# Designing a minibinder for an archaeal methyltransferase domain protein

The target is a histidine-specific methyltransferase SAM-dependent domain-containing protein from Archaea.

Target sequence: MVAKQNKQINDLIFKELIKRGYSLEGNTRIWNIADSKLWYLRPDQAQSFLDLENSEAYQKYLIQKEIDLINENMNFIIKKLKGETINLVDLGCGDGKKAVLFIDKLKGNVRMRYCPIDISDYMVEKALTRIRKTDVEEVVKFQWNISDFENIENVSNLLRVGDFKKNLFLLLGNTLGNFEINELLYEVRSSMKGGDYLLIGNGLDNRHPEEILRSYNNEEVNEFLKHIPMQIGLKEKDIKLGVRFKNSRVELYYTILKDNVIEFQGKKIVLNEGDQILVSVSYKYTKEDFMSFMKLYFDDVGIWTSPDKSYALALCKK

Starting binder sequence: MLDYDEDDLIIVILRIEKRDGETIIVATAIDSDGFTASIEMPDSPDLDYQDIIAAVLREYRLKRSE

Here is the predicted structure of the unmutated complex.
Amino acid sequence: MVAKQNKQINDLIFKELIKRGYSLEGNTRIWNIADSKLWYLRPDQAQSFLDLENSEAYQKYLIQKEIDLINENMNFIIKKLKGETINLVDLGCGDGKKAVLFIDKLKGNVRMRYCPIDISDYMVEKALTRIRKTDVEEVVKFQWNISDFENIENVSNLLRVGDFKKNLFLLLGNTLGNFEINELLYEVRSSMKGGDYLLIGNGLDNRHPEEILRSYNNEEVNEFLKHIPMQIGLKEKDIKLGVRFKNSRVELYYTILKDNVIEFQGKKIVLNEGDQILVSVSYKYTKEDFMSFMKLYFDDVGIWTSPDKSYALALCKK
Amino acid sequence: MLDYDEDDLIIVILRIEKRDGETIIVATAIDSDGFTASIEMPDSPDLDYQDIIAAVLREYRLKRSE
Repeated sequence: MVAKQNKQINDLIFKELIKRGYSLEGNTRIWNIADSKLWYLRPDQAQSFLDLENSEAYQKYLIQKEIDLINENMNFIIKKLKGETINLVDLGCGDGKKAVLFIDKLKGNVRMRYCPIDISDYMVEKALTRIRKTDVEEVVKFQWNISDFENIENVSNLLRVGDFKKNLFLLLGNTLGNFEINELLYEVRSSMKGGDYLLIGNGLDNRHPEEILRSYNNEEVNEFLKHIPMQIGLKEKDIKLGVRFKNSRVELYYTILKDNVIEFQGKKIVLNEGDQILVSVSYKYTKEDFMSFMKLYFDDVGIWTSPDKSYALALCKK
Repeated sequence: MLDYDEDDLIIVILRIEKRDGETIIVATAIDSDGFTASIEMPDSPDLDYQDIIAAVLREYRLKRSE
């Protein structure tokens, strides 16, 4: 086997640091590269997210609440969709587990074509393996990476073939919170036609930030995100994960513990002790603001929240 | 927003059909120009969807190069 070239510095991450630079917050330099395209650059990063998702905290504080809301409101959803023939477009599909649970509940009421969409090929492969064991009528695979909002319209149009003329977009598992809400909702709505649906599951700000932050205070979060600063040459001992809630979002960042100079492709980045690299954001709006956003973009909206108002499920029709 | 490469867009659709008690997988590859290629095969426990997807993509490449 030919030896692989081992690069300590990832080109995409380095380019984002150069392109975005830093901003100042007080005396602290903040290097904002919070972008989900950087989370799944390798299969082991993608698997680390799946390990995080399967952790006890993530399941308890996020996933189980979404499952409960889906189950509690499934009769309403079935009533809206019964007799339809739909493309089930799984945006941010992960390993397909969320979609399979939903598909099992629709069985016998809806004809379905499944379309897994994820920036990670590793995730799509897992989703295709999982969906193999379900009773969907058709399965779709795209042969290039569909990773951003501009691709949703093209996907939507290409899927309207044969009997499958209507789309149900799934945006589950906190995926909405990775993006600025107006930009994402505008793009999704622009990709929908009359009769299309959007199902969203996302965490809310229930005005208890200590509980919100607790859901991110575990070792699996660090194991997932540490790969980003390490792929620009930082050593694990010279970085420290932090979490905070402000500006309607959870912010996950690494504090630089030691001055570092990174040179790559003729360019230079200087990281000072005390600098922060922001690697992940998760927007969480109050129930009231979330409802206002949904009603601004969609004509027919069903919204449900967990009893503690920390999670929302919304079914939106164009 | 990230740009995407439309020149490489191929969609593969796997249709699961029941024919006289037998399950048949009909795989169709479609490119951005509307060119298509299809294969059929009986389903079996030893096939996964990625194997079938690879097979129809091979057929697509053969037909496209003619």

All structures and binding outcomes here are computer predictions, not measurements.

## Helix 1 and strand 1

Is Q50N, in the binder's helix 1, estimated to strengthen, weaken or preserve binding?

It strengthens binding, by this estimate, and becomes the template, the best design so far on which replacements are made. Binder Q50 only rests against target E125. N50 keeps that contact, meets target L128, and hydrogen-bonds to T129 and the E125 backbone. The shorter side chain probably positions its amide better against the target helix. Binder D48 also gains a hydrogen bond to target T129, and binder Y4 to target N151.

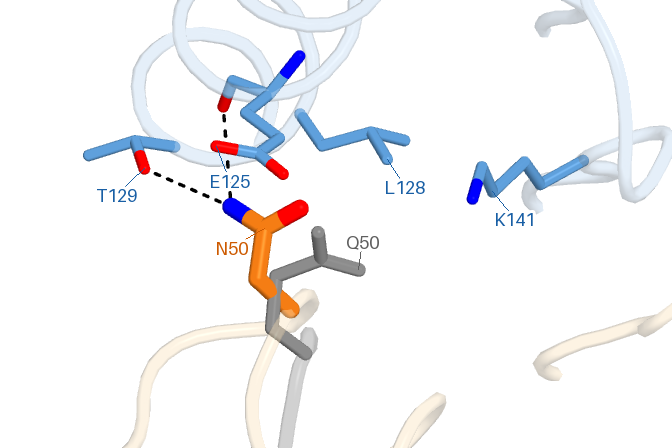
Q50N, with the old side chain gray, the new one orange, and target E125, L128, T129 and K141 blue. Throughout, dashed lines are the polar contacts of just the one model drawn; the discussion ignores those that don't recur across predictions.

If only predicted gains are worth keeping, does R15Y in strand 1 qualify?

It doesn't; predicted binding is flat. Tyrosine lies against target E138 as arginine does, so the positive charge seems dispensable. The backbone hydrogen bond between binder I16 and target E137 disappears at no evident cost. The template keeps R15.

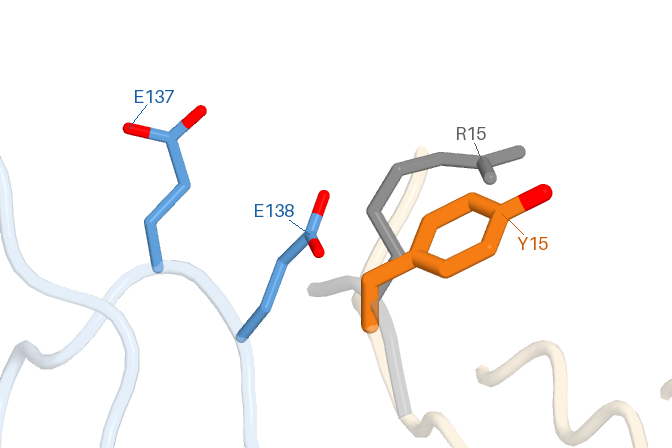
R15Y beside target E137 and E138.

## The binder's N-terminal loop

Should Y4W go into an affinity-maturation round?

It is optional; modelled binding seems unaffected, and Y4 stays. Tyrosine touches target W144 and hydrogen-bonds to target N151. The larger tryptophan gives up that bond and settles against target I146, N151 and N154, apparently an even trade.

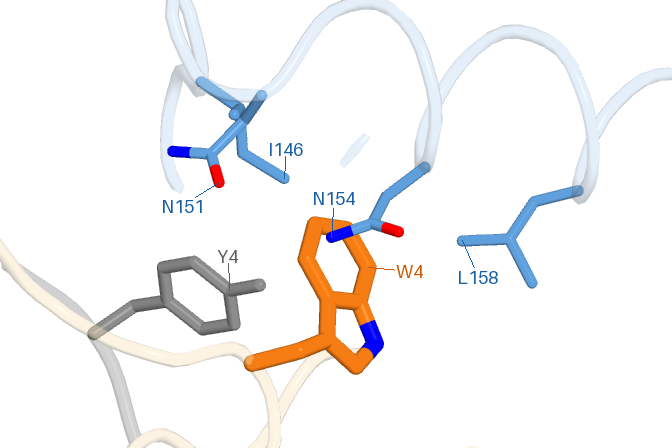
Y4W with target I146, N151, N154 and L158, the old binder overlaid on the new pose.

Would the L2E design bind better or worse than the template?

Neither; the prediction is about the same, so L2 remains. Leucine touches target N145, whereas glutamate finds no lasting partner, and binder Y4 lets go of target N151. These loop contacts appear to contribute little.

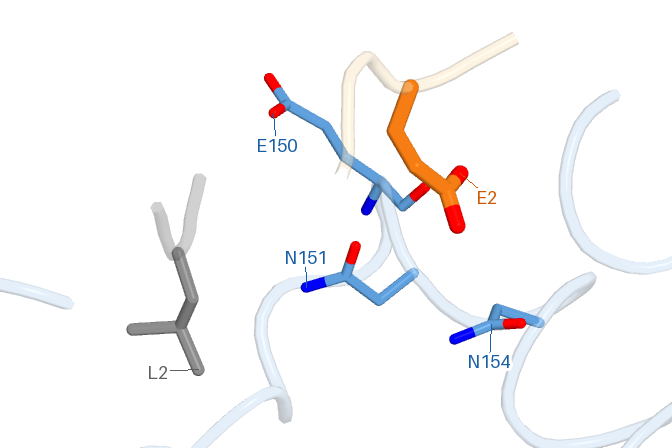
L2E near target E150, N151 and N154, the old binder overlaid on the new pose.

What is the best estimate for Y4I: stronger, weaker or preserved binding?

Preserved, by this estimate, and the template is unchanged. Isoleucine touches target N145 in place of W144 and N151, while binder E6 gains a hydrogen bond to target N154. Position 4 seems to need neither an aromatic ring nor a hydroxyl.

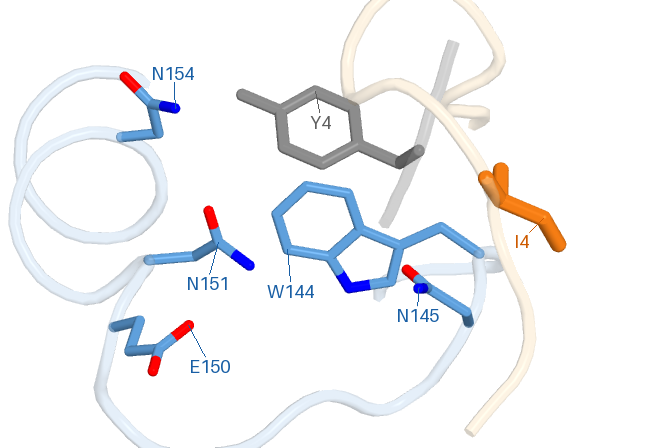
Y4I among target W144, N145, E150, N151 and N154.

On a budget reserved for improvements, does M1R make the cut?

No; computed binding stays level, and M1 is retained. Methionine's contact with target D148 gives way to a salt bridge between arginine and target E150. A positive charge suits this acidic patch, but an ion pair at a chain end may barely repay the water and mobility it costs.

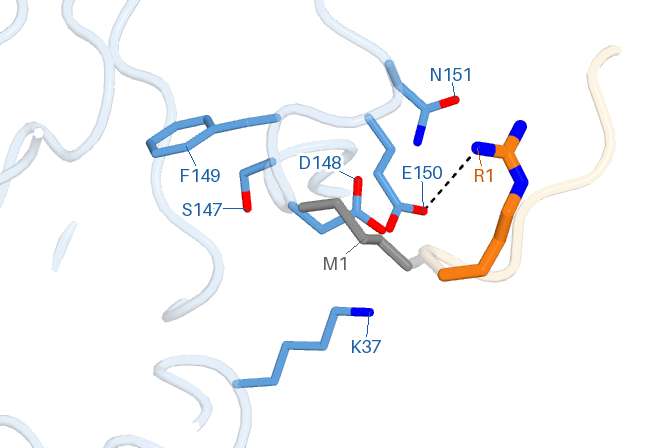
M1R near target D148, F149, E150 and N151.

## Helix 1, strand 1 and the loop leading into the strand

Does R61K, in helix 1, belong in a maturation round?

It can be left out; predicted binding seems unaffected, and the template keeps R61. Neither arginine nor lysine holds a steady contact with the target, and the replacement conserves the charge.

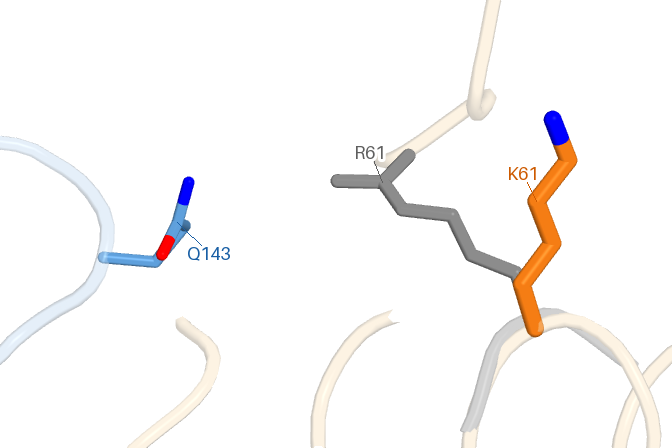
R61K with target Q143.

Would I11A, in strand 1, bind better or worse than the template?

Better, the prediction says, and this design becomes the template. Binder I11 presses against target F142 and L158, while alanine reaches only F142. Its neighbours gain contacts, however: binder L9 with target Q143, binder I10 with target F142, and binder L14 with target V139. Removing a bulky, branched side chain may let the binder's strand sit more snugly along the target's.

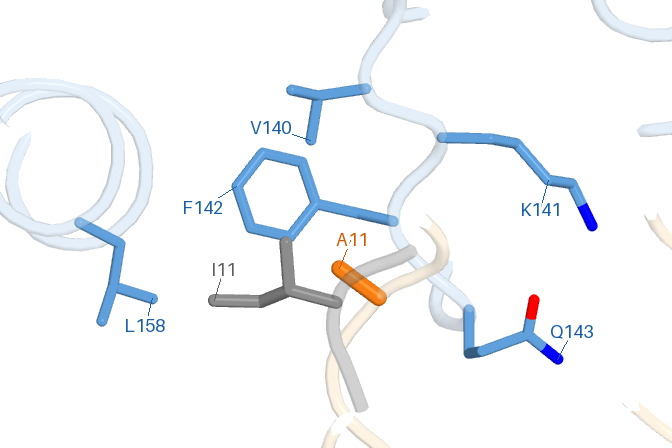
I11A facing target V140, K141, F142, Q143 and L158.

Is V12M, next along the strand, expected to strengthen, weaken or preserve binding?

It weakens binding greatly, by this estimate, so V12 stays. Both residues form a backbone hydrogen bond with target K141, but with methionine, binder L14 loses its packing against target V139 and binder L57 parts from target Q143. Valine favors strand geometry, and a long, flexible side chain may disturb its neighbours. The contacts alone do not explain the size of the drop.

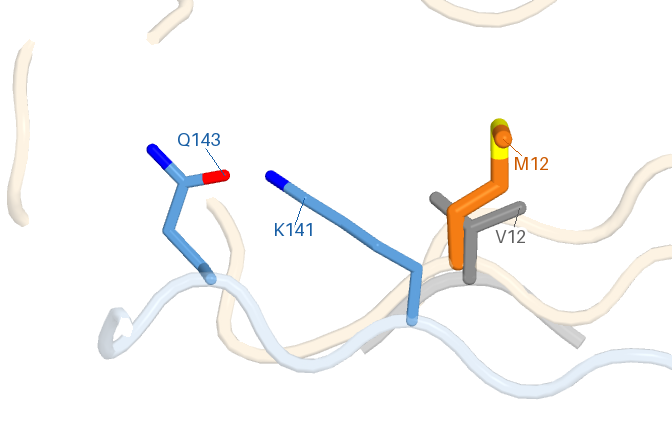
V12M beside target K141 and Q143.

Does L9V, just before the strand, qualify as an improvement?

It doesn't; modelled binding is flat, and L9 is kept. The smaller valine still reaches target Q143. Binder I10 loses its contact with target F142, which suggests that this contact alone does not account for the gain from I11A.

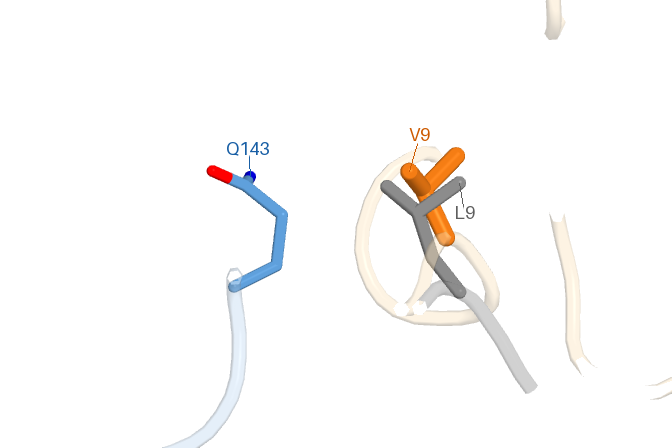
L9V next to target Q143.

Should the loop replacement L2Q be taken into maturation?

It is optional; computed binding appears unchanged, and L2 remains. In this template, leucine has no persistent target contact, and glutamine adds none.

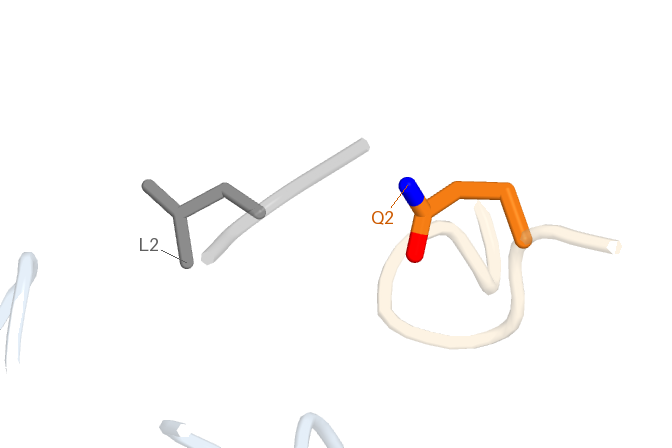
L2Q, the old binder overlaid on the new pose, with no target residue close enough to draw.

## Facing the target helix

Would N50A bind better or worse than the template?

Worse, according to the prediction, so N50 stays. Alanine has no amide to hydrogen-bond with target T129 or the E125 backbone, and it also loses the packing against E125 and L128. Binder D48 drops its hydrogen bond to target T129 as well. Since asparagine outperforms both glutamine and alanine, the site seems to favor a polar group at a particular reach.

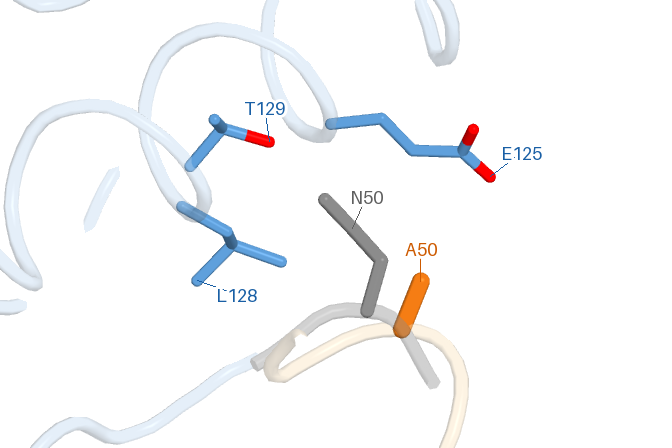
N50A opposite target E125, L128 and T129.

Does D43M, in the loop before helix 1, strengthen, weaken or preserve predicted binding?

It preserves it, by this estimate, and D43 is retained. Aspartate forms a salt bridge with target R132, while methionine leans against the same arginine. Nonpolar contact may compensate for the lost charge pairing, or the bridge may be worth little.

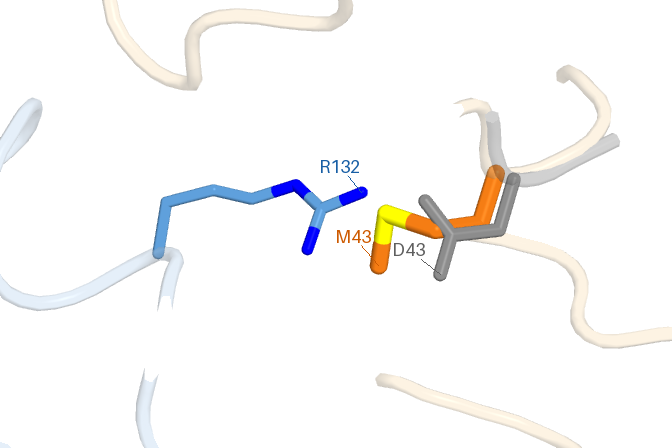
D43M beside target R132.

With room only for gains, does D48E in the same loop earn a place?

It doesn't; expected binding is level, so the template keeps D48. Aspartate hydrogen-bonds to target T129, whereas the longer glutamate only grazes target T129 and R132. That bond seems expendable, which suggests that N50A suffers mainly from losing the asparagine's own contacts.

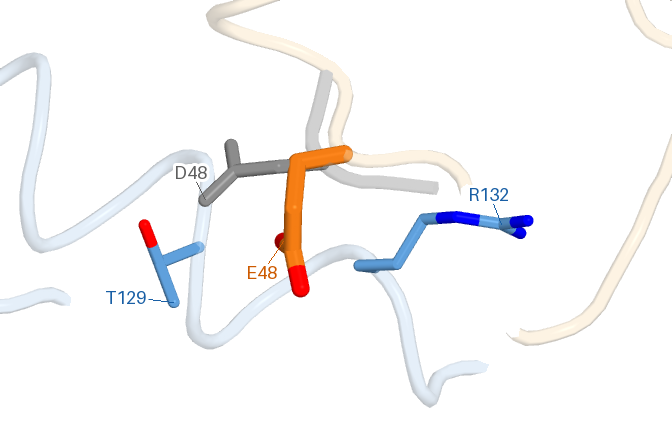
D48E near target T129 and R132.

## The paired strands

How would L14F, in strand 1, bind compared with the template?

Worse, as modelled, and L14 stays. Like leucine, phenylalanine touches target V139 and pairs with its backbone, but the binder shifts position. Binder I10 and I13 lose their packing against target F142 and V140 respectively, binder L9 moves from target Q143 to F142 and I146, and binder D8 gains a backbone hydrogen bond to target Q143. The ring may be too bulky for the original fit.

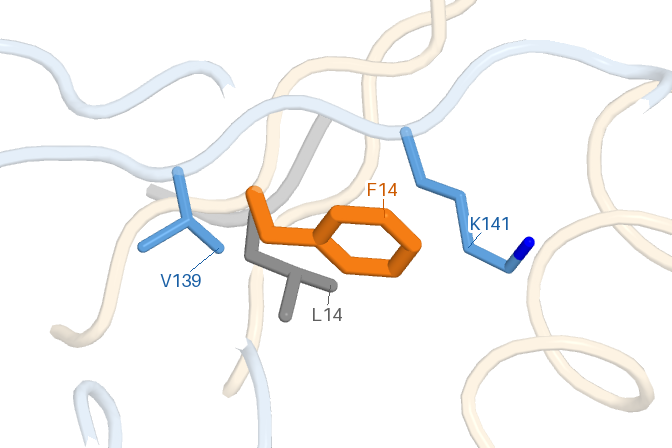
L14F with target V139 and K141.

## The whole interface

The best design carries Q50N and I11A. It is predicted to bind far better than the starting binder, with a confidently modelled interface.

Final binder sequence: MLDYDEDDLIAVILRIEKRDGETIIVATAIDSDGFTASIEMPDSPDLDYNDIIAAVLREYRLKRSE

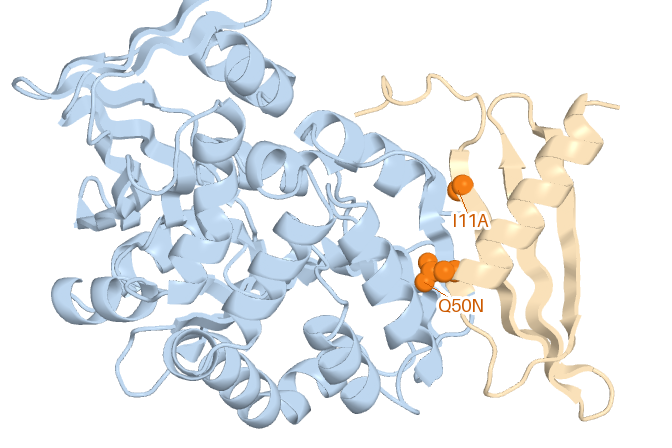
The final complex, with the target pale blue, the binder pale orange, and the side chains from Q50N and I11A as orange spheres.

The predictions favor a binder strand whose I10, V12, L14 and I16 pair backbone to backbone with target Q143, K141, V139 and E137. Along it, they prefer modest side chains: alanine over isoleucine at binder position 11, valine over methionine at 12, and leucine over phenylalanine at 14.

Against the target helix, they favor asparagine at binder position 50, whose short amide reaches target E125 and T129. Binder Y49 lies against target I131, R132 and V139, and binder I53 and L57 against target K141 and Q143, though no replacement tests these positions.

The replacements tried at binder positions 1, 2, 4, 9, 15, 43, 48 and 61 make little predicted difference, even when a salt bridge is added or removed. What the predictions discourage is extra bulk at positions 11, 14 and especially 12, and lengthening or removing the amide side chain at 50.